Q: The target is a DUF3301 domain-containing protein from Thiotrichales.

Target sequence: MGIFIFIAGLLALAWFWQDSLKSRERAIRAAAIACREIGAQLLDQTVALKKIKFARAESGQVNLRRIYEFEFSLAGYERLQGRAYVLGQKLEQVQLDRAEGMVIDLKSHSHS

Starting minibinder: SFFDYVEELMEKFDDAETLRALSKIEIDFGIKNFGPNSPLVILAKPILSFMIATLEEQKRRAEEARSASAEEAQHN

Folding the sequences together gives this model.
Amino acid sequence: MGIFIFIAGLLALAWFWQDSLKSRERAIRAAAIACREIGAQLLDQTVALKKIKFARAESGQVNLRRIYEFEFSLAGYERLQGRAYVLGQKLEQVQLDRAEGMVIDLKSHSHS
Amino acid sequence: SFFDYVEELMEKFDDAETLRALSKIEIDFGIKNFGPNSPLVILAKPILSFMIATLEEQKRRAEEARSASAEEAQHN
């Protein structure tokens, strides 16, 4: 009885480990694509897991949602933060936070 | 429920720490049911240690990369 539980536990842990590795790879790829779209440079080694949650996919399945934070640069000297949301190894969303200076650049039209 | 507990654990810990905590539970179960010298426990330990080490190395690299990036930003 206990042997089956132990083996099942090992398999579940191996699955978690593999799921974690694949999810991070997807997040890096998604972040790189998003950064390329806006002409930014991804600092890909900065991709780090922030949070894990159980979440429901659009298919109705419950999966693990992982939220990754990463840093990117628009002009080569700026340090901006982004987030990638991965659900069950599928990209849900990528958010790129803009520098406060970029927002101020819009206001700079009315330079005082 | 068990899923709520696991979710709370995952929210507090990253993947490496979560795997380490759950691996300890797995090994403790094996020791309690089969003894510490069981072939099952003896084989499971290095397998889990390897898996934990790969995630901890990724975490270490990410922490080092973010620290280096922060210092570069300070010099700009």

A: All structures and binding outcomes here are computer predictions, with nothing measured experimentally.

Q: What happens when the binder gets F34V in helix 2, with T54L and A62I in helix 3?

A: The modelled interface deteriorates sharply, and the mutant has no reliable placement. Originally, binder F34 rests against target G2, I3 and F6, T54 hydrogen-bonds to target W17, and A62 only grazes the target. Losing aromatic bulk or a hydrogen bond could hurt, but the mutations cannot be separated.

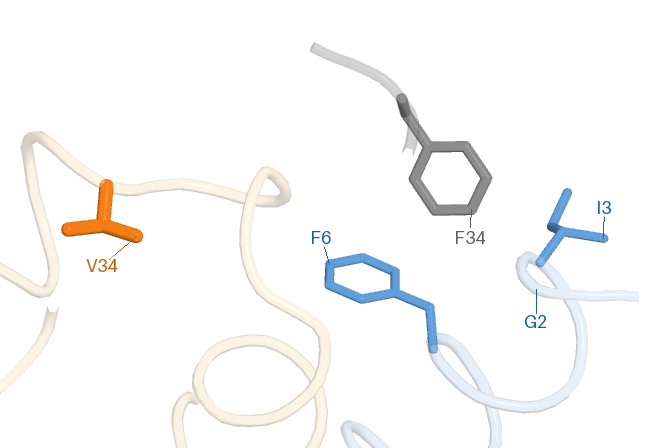
F34V laid onto the earlier pose near target G2, I3 and F6, with the old side chain gray, the new one orange and target residues blue. In every panel, a dashed line is a polar contact in that particular model; a bond that most other predictions lack is treated as absent in the text.

Q: What about E7K, D15E and R66K, one in each helix?

A: Predicted affinity is about unchanged. Binder K7 still meets target F54, and E15 keeps the hydrogen bond to target S20 and salt bridge to target R66. The binder's own residue 66 retains its salt bridge to target E69 but loses its hydrogen bonds to the target backbone. The starting sequence remains the working design.

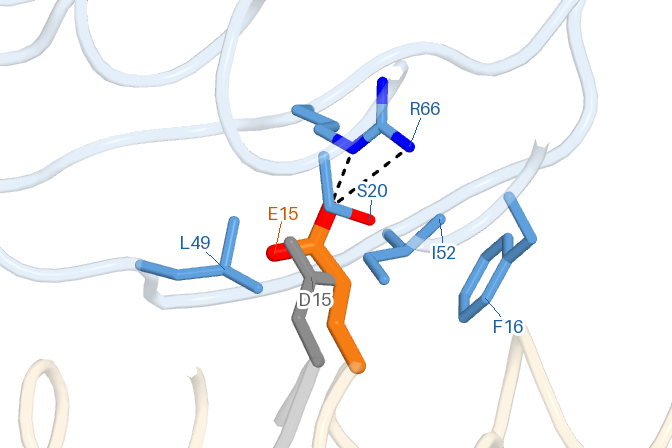
D15E with target F16, S20, L49, I52 and R66.

Q: And M10F in helix 1, with A44I and S69N in helix 3?

A: Predicted affinity decreases greatly, with no dependable bound structure. Beforehand, binder M10 touches target I52 and L64, A44 sits against target F6 and L10, and S69 hydrogen-bonds to target R79. Branched isoleucine might crowd alanine's space, though no single mutation can be blamed.

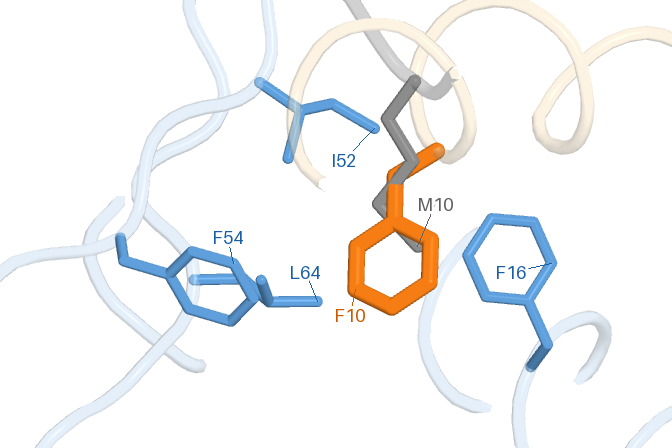
M10F with target F16, I52, F54 and L64.

Q: How do E11Y, G30M and L55Y fare?

A: The modelled interface deteriorates severely, leaving the pose uncertain. In the working design, E11 and G30 brush target I52 and F6 respectively, while L55 lies against target W17 and L21. All three residues grow, so crowding is plausible.

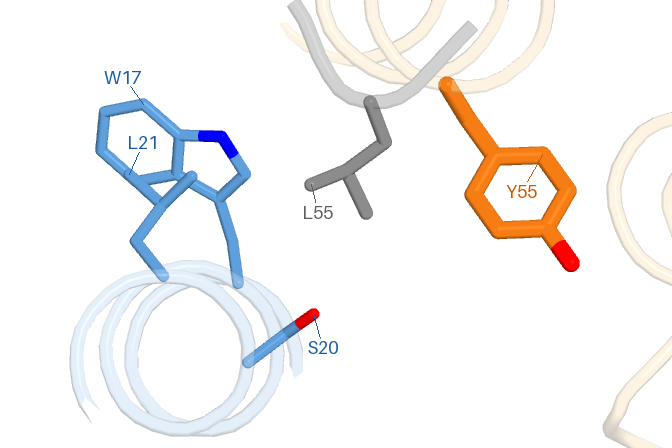
L55Y laid onto the earlier pose near target W17, S20 and L21.

Q: What does E26N do alone, in helix 2?

A: It brings a large decrease in predicted affinity, and no trustworthy pose. Binder E26 stretches along target F6, G9, L10 and L13 and hydrogen-bonds to the backbone of L10. The shorter asparagine may be unable to hold that arrangement in this sequence.

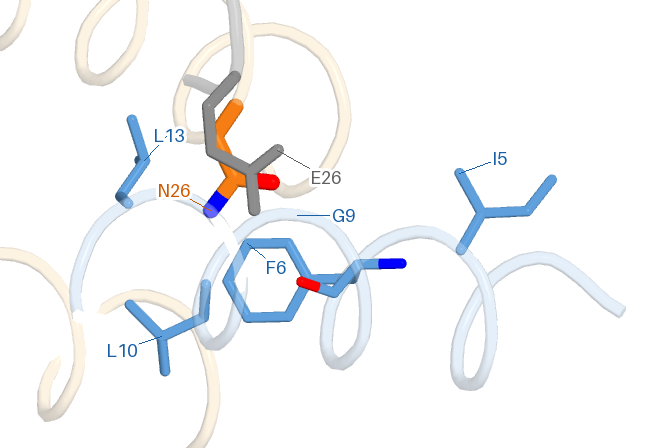
E26N with target I5, F6, G9, L10 and L13.

Q: And M51R, in helix 3?

A: The modelled interface deteriorates greatly, and the binder cannot be placed with confidence. Its M51 nestles among target L13, A14 and W17, with a backbone hydrogen bond to W17. That greasy patch probably accommodates arginine's charge poorly.

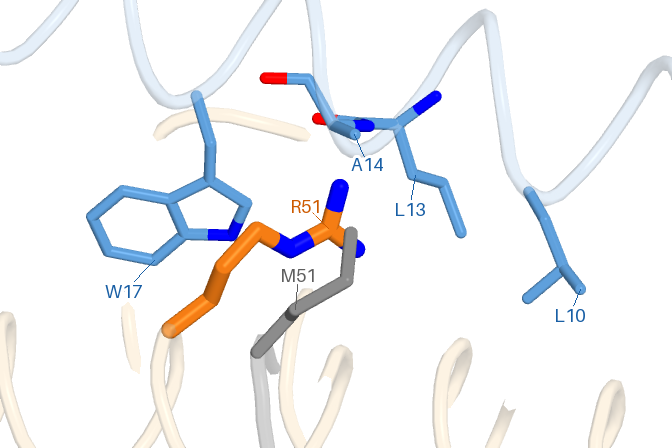
M51R with target L10, L13, A14 and W17.

Q: What about F3Q in helix 1 and R61H in helix 3?

A: Predicted affinity holds roughly steady, and neither is kept. Binder residue 3 loses a faint contact with target F54, while residue 61 skims target Q45 before and after. Both positions appear peripheral.

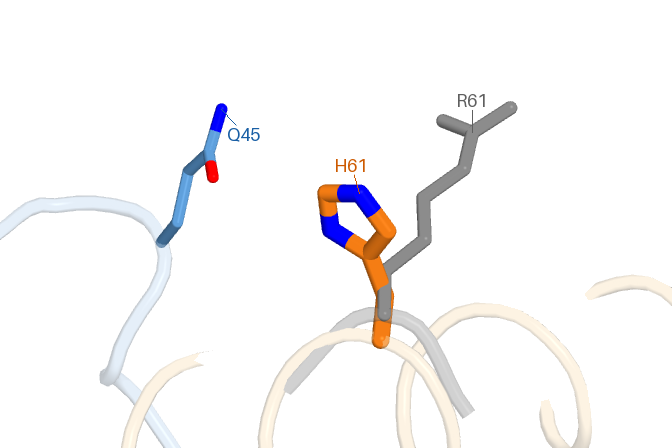
R61H with target Q45.

Q: What follows from L55F, in helix 3?

A: The modelled interface deteriorates. The new ring still meets target W17 and L21 and adds S20, but W17 loses its packing with binder F50 and its hydrogen bonds to binder T54 and the M51 backbone. Extra bulk seems to disturb the neighbours holding this tryptophan.

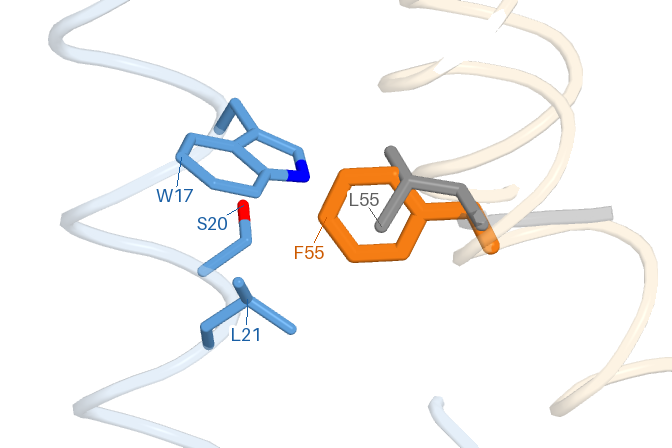
L55F with target W17, S20 and L21.

Q: And E11R with M51I?

A: Predicted affinity decreases steeply, and no convincing pose emerges. Binder E11 hardly reaches target I52, whereas M51 sits against target L13, A14 and W17. Isoleucine is hydrophobic too, but its branching may fit worse than flexible methionine. E11R could also contribute.

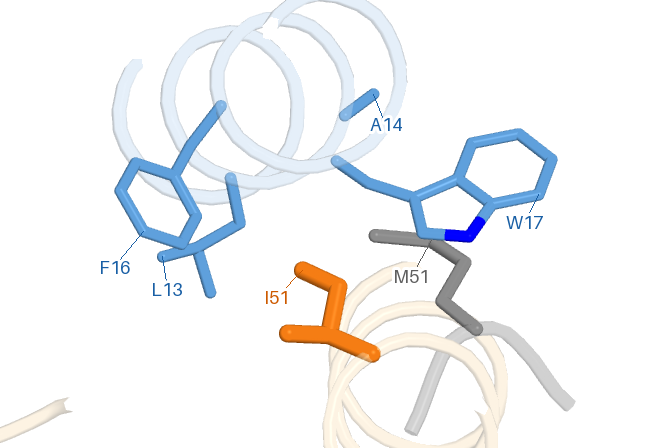
M51I laid onto the earlier pose near target L13, A14, F16 and W17.

Q: What about M10F and T54D, with F13G in the loop after helix 1?

A: The modelled interface improves, and this mutant becomes the working design. Binder F10 keeps target I52 and L64 and adds F16 and F54, spanning the target's helix and strands. G13 lightly brushes the target where F13 had no steady contact. D54 keeps the hydrogen bond to target W17 and also packs against it, although W17 loses contact with binder L19 and its bond to the M51 backbone. The aromatic cluster may help, but credit belongs to the set.

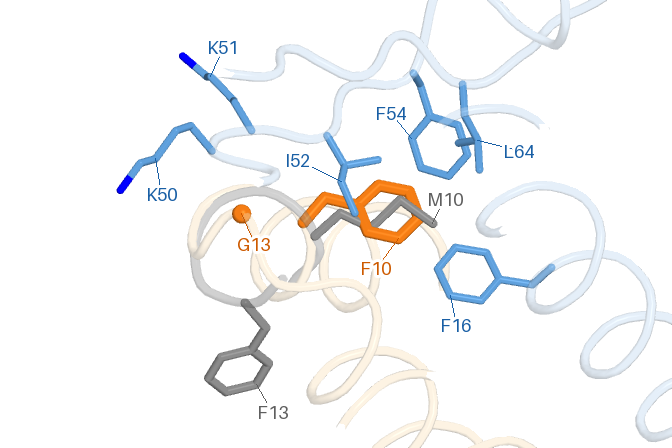
M10F and F13G with target F16, K50, K51, I52, F54 and L64.

Q: How does the helix 2 pair T18I and E26N do?

A: Predicted affinity increases, and both are carried forward. Binder I18 offers target F16 a more hydrophobic partner than threonine. N26 hydrogen-bonds to the backbone of target F6, replacing glutamate's bond to L10. Binder L19 regains target W17, while E7 and L22 lose packing. Since E26N alone is so damaging in the starting sequence, its effect apparently depends on T18I or the previously adopted mutations.

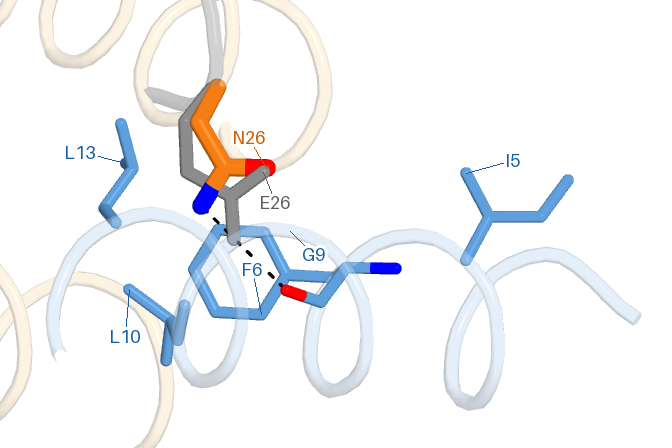
E26N beside target I5, F6, G9, L10 and L13.

Q: And N26L with R66K?

A: The modelled interface deteriorates. Binder L26 adds contact with target L10, but its side chain cannot hydrogen-bond to the F6 backbone. Binder K66 gains a backbone hydrogen bond to target R79 but gives up arginine's polar links to target T46, E69 and Q81. Either loss could matter.

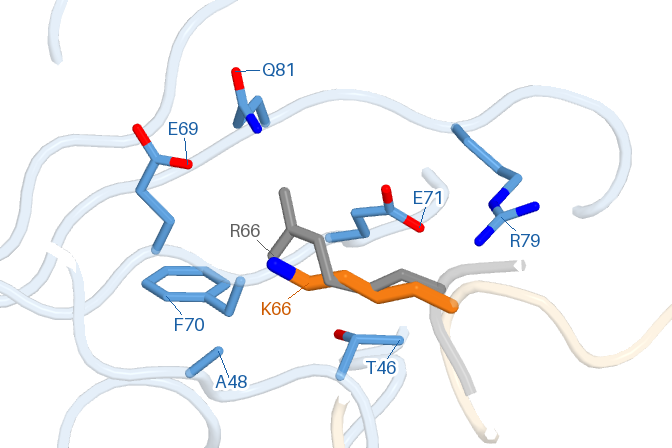
Binder R66K with target T46, E69, E71, R79 and Q81.

Q: What does D15E do on its own, in helix 2?

A: Predicted affinity increases, so E15 joins the working design. By this stage binder D15 touches target F16 and L49 but lacks its original hydrogen bond to target S20 and salt bridge to target R66. Glutamate restores both, probably through its longer reach. That may explain why the earlier mutant containing D15E shows no gain: aspartate already makes those bonds there.

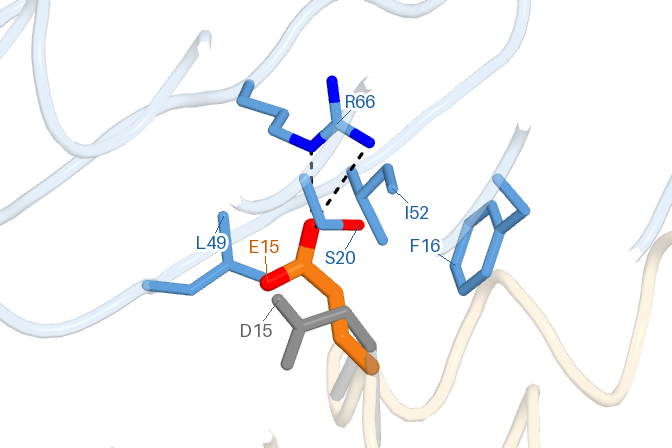
D15E beside target F16, S20, L49, I52 and R66.

Q: And S23I, in the same helix?

A: The modelled interface deteriorates sharply. Isoleucine presses on target L13, which serine only grazes, but binder M51 loses L13 and binder N26 loses its bond to the target F6 backbone. The added contact seems to displace more useful ones.

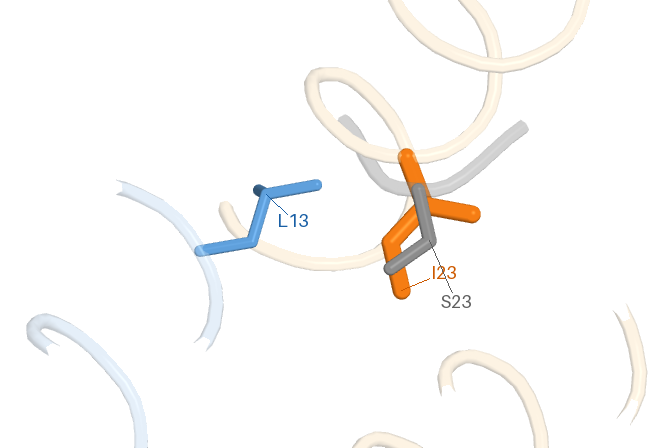
S23I with target L13.

Q: What about E15G with S69K?

A: Predicted affinity decreases. Binder G15 has no side chain to bond with target S20 and R66, and glycine generally destabilizes helices. K69 trades serine's hydrogen bond to target E71 for contacts with target R79. Losing glutamate is a likely cause, though it is not isolated here.

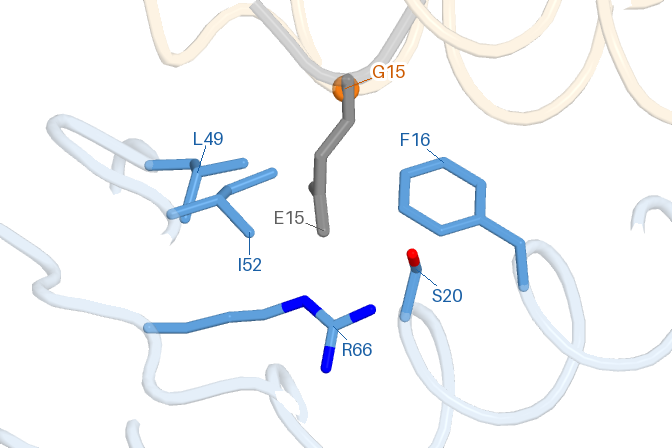
E15G with target F16, S20, L49, I52 and R66.

Q: How do L22V, L48K and A62L fare together?

A: A large deterioration of the modelled interface leaves no credible pose. In the working design, L22 and L48 cover target L13, L48 also meets target L10, and A62 rests on target A48. Lysine's charge on the hydrophobic target helix is one suspect among the three changes.

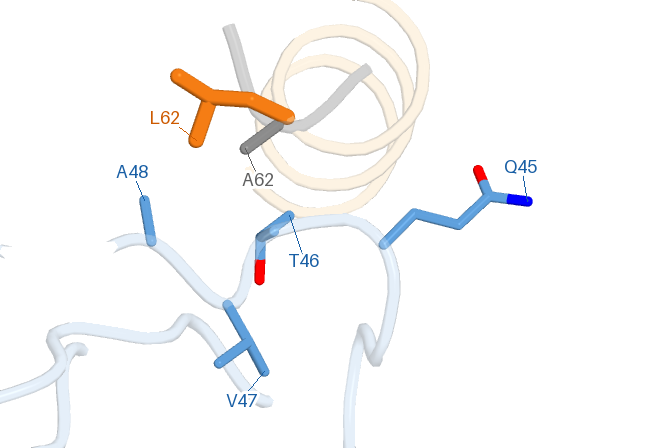
A62L laid onto the earlier pose near target Q45, T46, V47 and A48.

Q: And F34D with A44L?

A: Predicted affinity decreases. Binder D34 abandons the ring's contacts with target G2, I3 and F6, while L44 keeps target F6 and L10. New contacts appear, including a salt bridge from binder E11 to target K51, but binder F10 loses target F16 and N26 loses its hydrogen bond. Uncovering the target's hydrophobic tip may contribute.

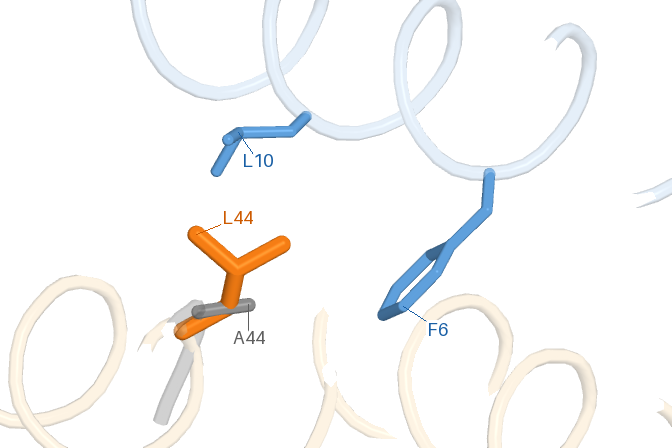
A44L with target F6 and L10.

Q: What happens with F10M, I18T and N26S?

A: The modelled interface deteriorates greatly. Binder M10 keeps the strand contacts but misses target F16, which T18 still touches. Short S26 scarcely reaches target F6 and L13 and lacks the hydrogen bond. Loosening two parts of the grip on the target helix together may account for the drop.

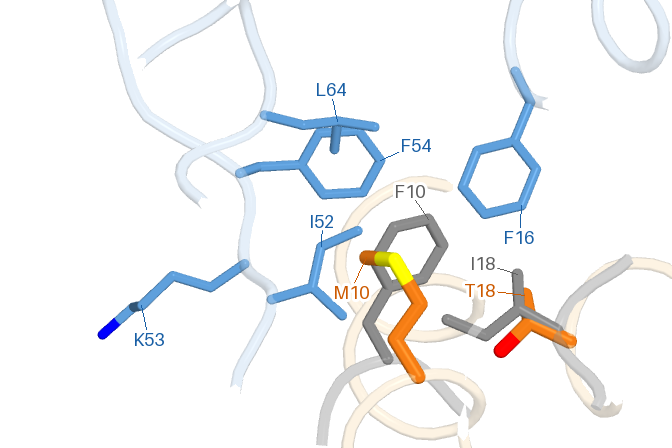
F10M and I18T with target F16, I52, K53, F54 and L64.

Q: And A62L alone, in helix 3?

A: Predicted affinity decreases. Leucine reaches beyond target A48 to T46 and V47, but binder A65 loses target Q45 and binder S69 loses its hydrogen bond to target E71. The larger side chain may nudge this end of the helix out of position.

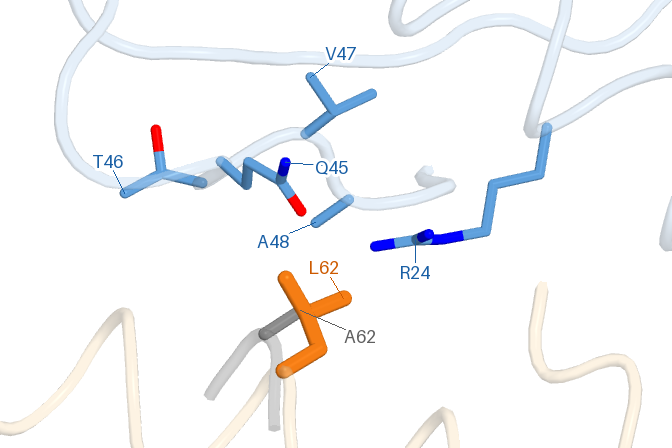
A62L with target R24, Q45, T46, V47 and A48.

Q: Which design is best overall?

A: The working design carrying M10F, F13G, D15E, T18I, E26N and T54D. Its modelled interface is confidently placed and greatly improved over the start.

Final sequence: SFFDYVEELFEKGDEAEILRALSKINIDFGIKNFGPNSPLVILAKPILSFMIADLEEQKRRAEEARSASAEEAQHN

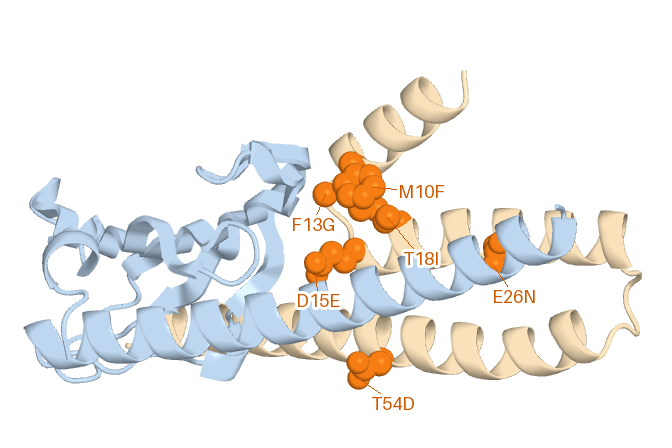
The whole final complex, with the target pale blue, the binder pale orange and side chains that differ from the start as orange spheres.

Q: What does this target want from a binder?

A: The predictions favor a hydrophobic face along the target's first helix. Binder F29, F34, L40 and A44 surround target F6, while binder L19, L22, L48 and a flexible M51 cover target L13. Binder F50, M51, D54 and L55 hold target W17, with D54 supplying a hydrogen bond. Near target F16, aromatic F10 and aliphatic I18 are favored, though each arrives with other mutations.

Polar side chains do best with the right reach: glutamate at binder position 15 for target S20 and R66 and, depending on the surrounding sequence, asparagine at 26 for the target F6 backbone.

The predictions disfavor arginine at binder position 51 and, less certainly, charges at 34 and 48. They also favor keeping positions 23 and 62 small and 55 as leucine, since bulkier residues there gain contacts while their neighbours lose them.